Designing a minibinder against an ANTAR domain-containing protein

The target sequence comes from an ANTAR domain-containing protein of Paeniglutamicibacter sulfureus: MREALASRDVIGQAKGILVERYKLTAAEAFTLLAQASSRSNIKLVNVAGHLANTGNFPSPEPSSASV

The starting minibinder is: SEEEREIKRLARQAIDVAKAWAKDVEDEDDEEILELLRRILEVLKKILSGDFGQVDALEELLEELEEIGDEDAEDYREALIDLLRQIIRLLRRL

Modelled complex:
């Protein structure tokens, strides 16, 4: 029960961050989570958790573009 | 040509959603959803290769997707429906 609630809660938190940050619909926000999940090969709930905790999508590769 | 680029962009997003969904249900052995997702992926890959004659195939798959009543997959389902509707709308303008 507690873990199932935390999973739904964290996905909702991640969607809310994306909705506000990018002015998206809930469906569009979920699409971004799914995109990150698919491209990183990380389960969507874990992508959502990383975003909710750090504010950033997880990076699947060490190579980085300059900022 | 701009519409074709947008169609491919949406198709890549839809592929990402479908793959994430398939990965999520893989452990549950839901063969009906997995087979539907495979069919959707097949059509989307054709679109990425430039085969834009897929309107009827997508409409049929969208109807099947809308009939799924799995509350646990509601986020995946709604995101994929939204993307397929946009793709169909653009394909009809070609």
């Amino acid at each position: 029960m507690r873990e199932a609630l935390a999973s739904r809660d964290v996905i909702g938190q991640a969607k809310g961050i994306l909705v506000e940050r990018y002015k998206l619909t809930a469906a569009e926000a979920f699409t971004l989570l799914a995109q990150a999940s698919s491209r990183s090969n990380i389960k969507l709930v874990n992508v959502a958790g990383h975003l909710a905790n750090t504010g950033n999508f997880p990076s699947p590769e060490p190579s980085s573009a300059s900022v | 040509s701009e519409e074709e680029r947008e169609i491919k962009r949406l198709a890549r997003q839809a592929i990402d959603v479908a793959k994430a969904w398939a990965k999520d249900v893989e452990d549950e052995d839901d063969e009906e959803i997995l087979e539907l997702l495979r069919r959707i992926l097949e059509v989307l890959k054709k679109i990425l290769s430039g085969d834009f004659g897929q309107v009827d195939a997508l409409e049929e798959l969208l109807e099947e997707l809308e009939e799924i009543g799995d509350e646990d997959a509601e986020d995946y389902r709604e995101a994929l429906i939204d993307l397929l509707r946009q793709i169909i709308r653009l394909l009809r303008r070609l």

All structures and binding outcomes here are computed predictions, not measurements.

Binder D16, on helix 1, touches target Q35 and hydrogen-bonds to S38, while D75, on helix 4, forms a salt bridge with target K15 and touches F30. What does D16E/D75F do to binding? It severely impairs predicted binding. The mutant has no reliable placement on the target, possibly because phenylalanine cannot pair with the lysine's charge.

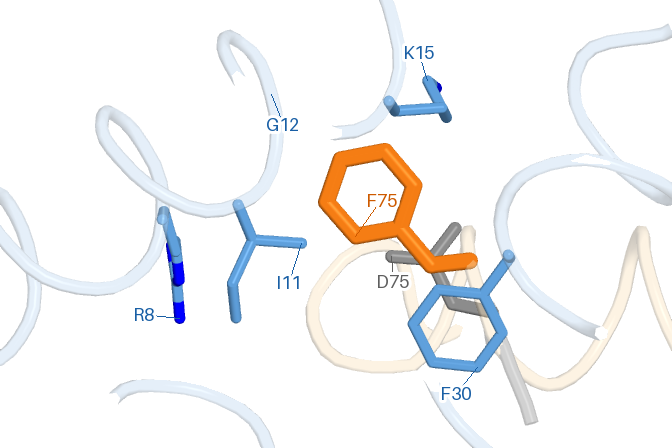
D75F near target R8, K15 and F30, with the old side chain gray, the new one orange and target residues blue. These views use one predicted model apiece and draw its polar contacts as dashes; the description keeps to bonds found in a majority of the models.

Binder V17 rests against target T31 and A34, and Y76 against target F30 and L44. Is it true that V17L/Y76V changes binding very little? No, predicted binding deteriorates sharply. No convincing complex emerges; valine may be too short to cover the hydrophobic patch under the tyrosine ring.

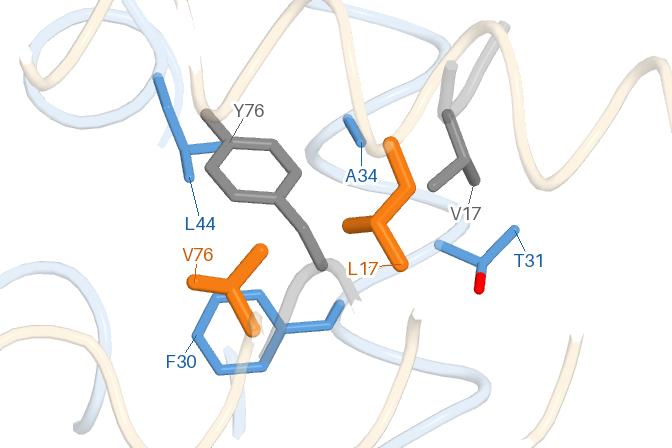
V17L and Y76V with target F30, T31, A34 and L44.

Binder A20 sits against target A34, K19 grazes target S38, and A79 grazes target A27, F30 and T31. Would K19L/A20I/Y76L/A79Q, which also replaces that tyrosine, improve or spoil binding? It is predicted to spoil it badly. The binder's position becomes uncertain, perhaps through crowding where the alanines were, or loss of the ring.

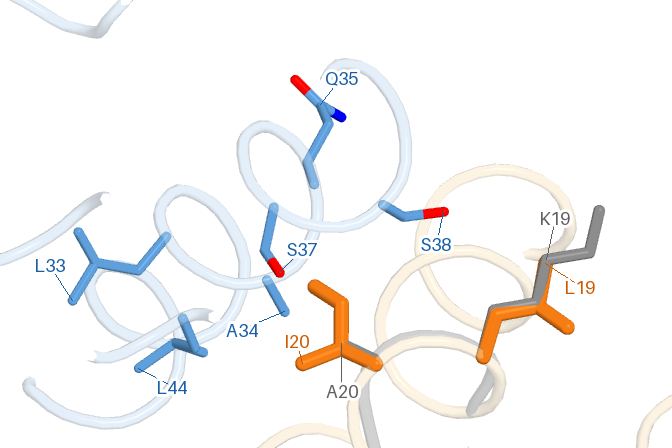
K19L and A20I, overlaid on the earlier pose, near target A34, S37 and S38.

Binder D16 hydrogen-bonds to target S38, while E78 just reaches target A27. Does D16K/E78K raise binding? It does not; predicted binding falls steeply. K16 still touches target Q35 and S38 but lacks the hydrogen bond, and K78 makes no lasting contact. A positive charge near target R39 may be unwelcome.

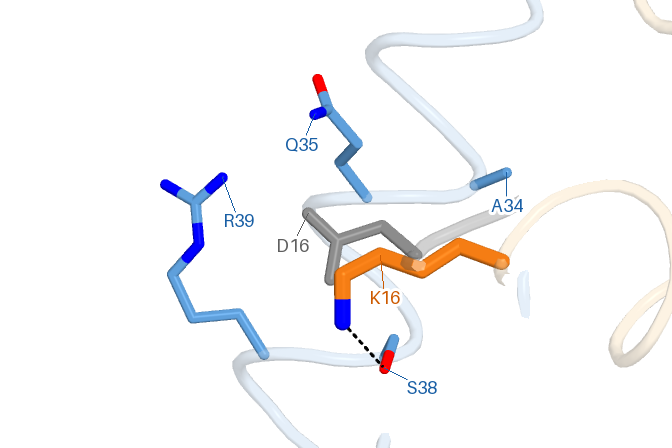
D16K beside target Q35, S38 and R39.

With binder V17 against target T31 and A34, and D82 brushing target A27, what is the effect of V17L/D82S? Essentially none is predicted, so the start remains the working design. L17 meets target F30 and A34, S82 has no steady partner, and binder D72 loses its salt bridge to target R8. Leucine seems tolerable here, which casts suspicion on Y76V in the earlier pair.

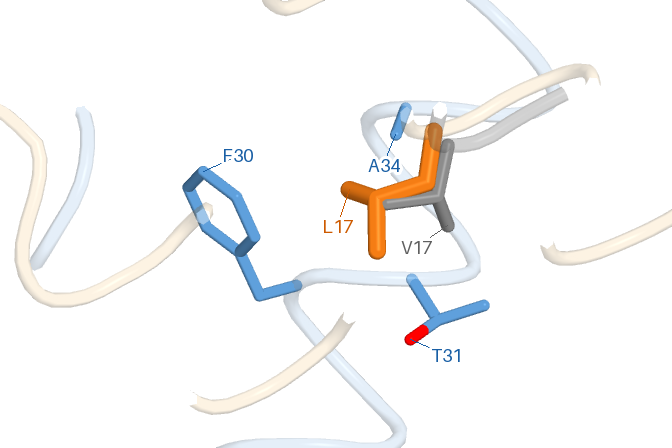
V17L among target F30, T31 and A34.

V17Y/K19E/D75Q/Y76F replaces side chains facing target T31, A34, S38, K15, F30 and L44. Is it fair to expect little change? No, modelled binding is far worse. With no dependable complex to inspect, excess bulk at binder position 17 and loss of the D75 charge are only candidate explanations.

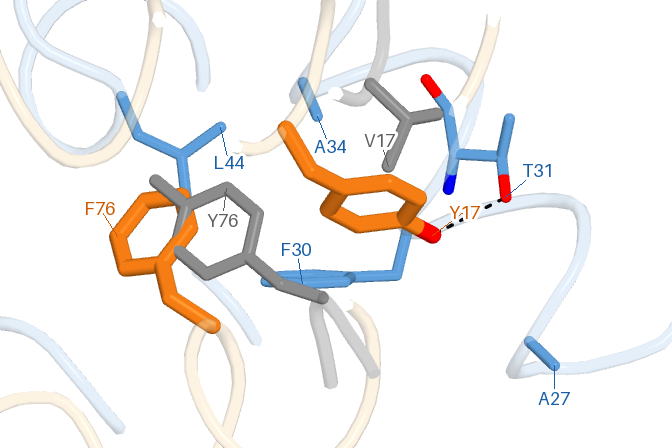
V17Y and Y76F near target F30, T31, A34 and L44.

Binder A20 touches target A34, D72 pairs with target R8, and E78 and D82 skim target A27. Does A20H/D72E/E78A/D82L tend to help or harm? It greatly harms predicted binding. The mutant cannot be placed with confidence; histidine may not fit the alanine's space, though any of the substitutions could contribute.

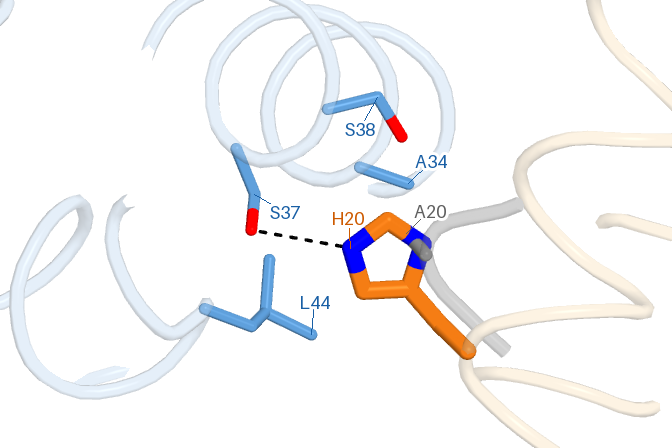
A20H facing target A34, S37, S38 and L44.

Binder K23 only brushes target N41 and K43, and E32, on helix 2, has no regular target contact. Does K23M/E32P strengthen binding? It does in the prediction, and this mutant becomes the working design. M23 settles against target N41 and I42, while P32 stays out of contact. Methionine plausibly offers nonpolar packing and removes a like charge near target K43, although the proline may matter too.

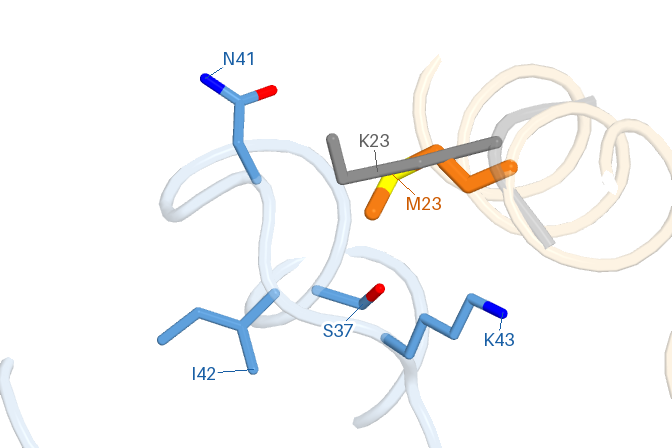
K23M alongside target N41, I42 and K43.

Binder Q13 lies against target T31, and D16 now adds a salt bridge with target R39 to its earlier contacts. How does Q13S/D16H affect binding? Predicted binding hardly moves, and the pair is not kept. S13 only grazes target T31, while H16 loses the salt bridge but retains the packing and the hydrogen bond to target S38. That bond may matter more than the negative charge.

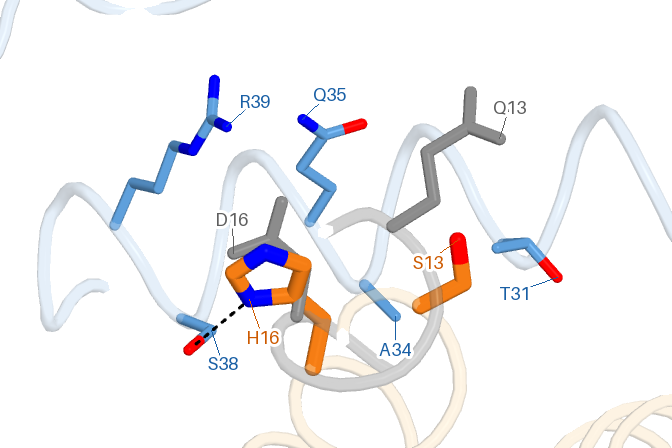
Q13S and D16H with target T31, Q35, S38 and R39.

The binder's own L44 and S49, both on helix 2, make no sustained contact with the target. Is it true that L44A/S49G makes little difference? No, predicted binding improves, and both substitutions join the working design. Neither new residue engages the target, so their contacts do not explain the gain.

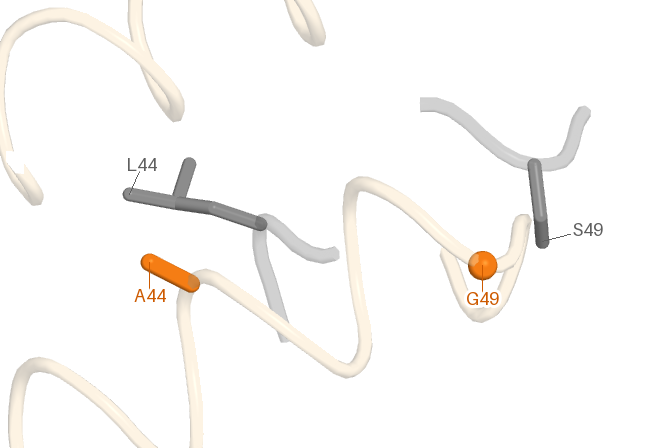
Binder substitutions L44A and S49G, with no target residue near enough to draw.

Binder M23 now touches target N41, I42 and K43, Y76 covers target F30 and L44, and K19 and A79 make glancing contacts. Would K19N/M23V/Y76W/A79S improve or spoil binding? It is expected to weaken it. W76 additionally reaches target A34, S79 hydrogen-bonds to target T31, and binder L83 packs there too. However, V23 loses contact, binder D27 loses its salt bridge to target K43, and D16 switches its hydrogen bond from target S38 to Q35. The losses along the target's loop may outweigh the gains.

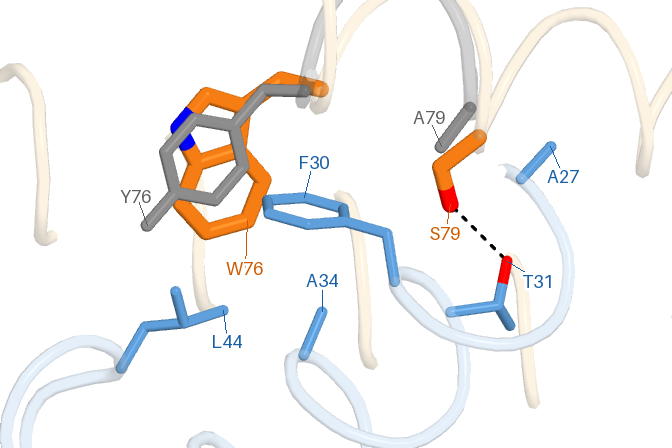
Y76W and A79S near target F30, T31, A34 and L44.

Binder Y76 lies on target F30 and L44, while L83 lightly touches target T31. Does Y76R/L83Q raise binding? No, it lowers predicted binding. R76 keeps only target F30, Q83 still grazes target T31, and although A79 gains packing against target F30, V17 loses its contacts. Charged arginine probably suits this hydrophobic patch less well than tyrosine.

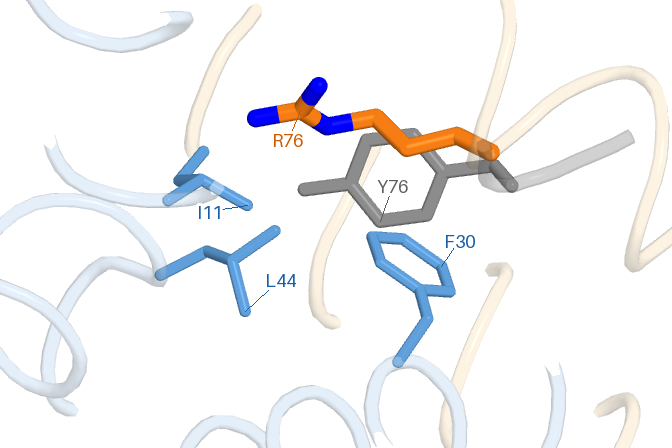
Y76R with target I11, F30 and L44.

What about Y76R/D82E, which replaces the same tyrosine and the aspartate skimming target A27? It strongly impairs computed binding. R76 again misses target L44, E82 has no steady contact, and the bridge from binder D27 to target K43 disappears. The shared arginine is a likely culprit, though it is never tested alone.

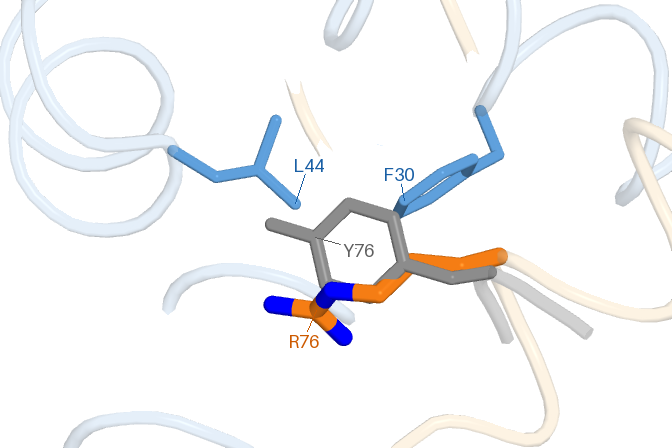
Y76R beside target F30 and L44.

Binder D75 pairs with target K15 and, with Y76, rests on target F30. Does D75E/Y76K leave binding much as it is? No, predicted binding deteriorates greatly. The binder shifts, neither new residue holds a contact, V17 leaves target A34, and M23 leaves target K43. This suggests that the original pair helps anchor the whole binder.

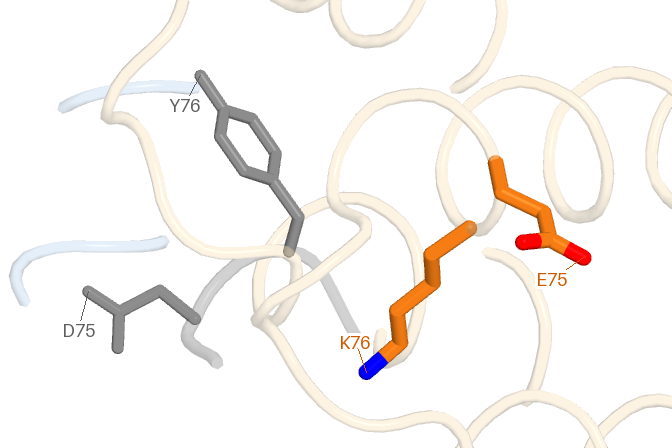
D75E and Y76K, with the old binder overlaid on the new pose and no target residue near enough to draw.

A20L/D75E/Y76R/A79Q changes that pair again, along with the alanines facing target A34 and A27. Does it tend to help or hurt? It hurts predicted binding badly. No trustworthy arrangement is found, perhaps because larger side chains crowd the interface while the tyrosine's packing is lost.

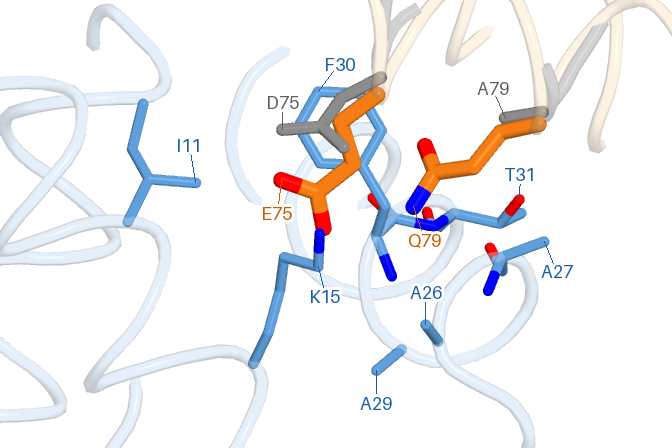
D75E and A79Q, overlaid on the earlier pose, near target K15, A27, F30 and T31.

Binder K19 grazes target S38 and D82 grazes target A27, while binder E4 and E74 have no steady target partners. Does E4R/K19H/E74R/D82V raise binding? It is predicted to, and all four substitutions are kept. H19 packs against target S38 and hydrogen-bonds to it, V82 still grazes target A27, and the arginines stay out of contact. Binder M23 lets go of target K43. The histidine's new bond is a plausible source of the gain, but its share is not isolated.

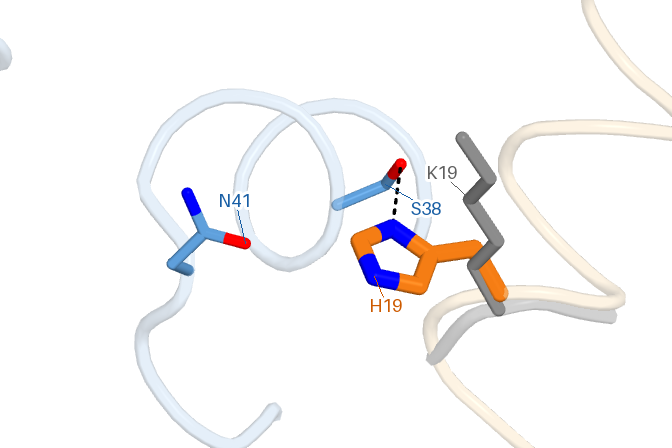
K19H next to target S38 and N41.

Binder E71 and L84, on helix 4, have no persistent target contacts. What does E71P/L84I do to binding? It sharply reduces predicted binding and leaves no reliable complex. Direct contacts offer no explanation, though proline could distort the helix that carries binder D72, D75 and Y76.

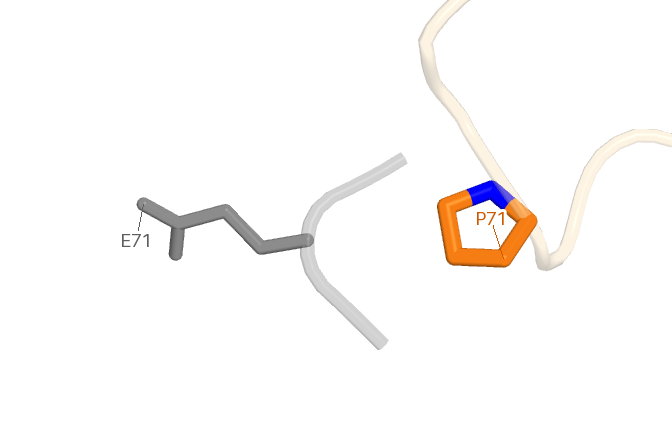
E71P overlaid on the earlier pose, with no target residue near enough to draw.

The best design carries E4R/K19H/K23M/E32P/L44A/S49G/E74R/D82V and is predicted to bind far better than the start, with a confidently modelled interface: SEERREIKRLARQAIDVAHAWAMDVEDEDDEPILELLRRILEVAKKILGGDFGQVDALEELLEELEEIGDEDARDYREALIVLLRQIIRLLRRL

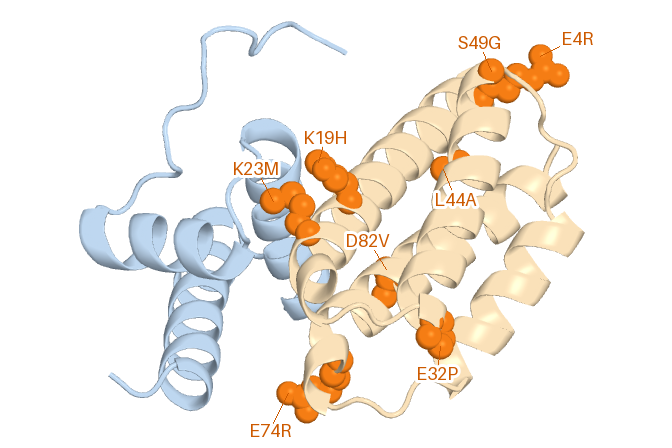
The final complex, with the target pale blue, the binder pale orange and side chains that differ from the start as orange spheres.

The predictions favor a binder that grips this target with helices 1 and 4. On helix 4, they favor tyrosine at 76 over target F30 and L44, with aspartates at 75 and 72 opposite target K15 and R8, although the bridge to R8 appears dispensable. On helix 1, they favor a modest hydrophobic residue at 17 and alanine at 20 against target A34, and hydrogen-bonding partners for target S38 at 16 (aspartate or histidine) and 19 (histidine). Methionine at 23 and aspartate at 27 suit the target's loop from N41 to K43.

The predictions disfavor mutants that replace binder Y76 or D75, enlarge A20 or A79, or put lysine at 16 or proline at 71. Each of those changes comes with other substitutions, so these cautions are inferences, best supported at Y76.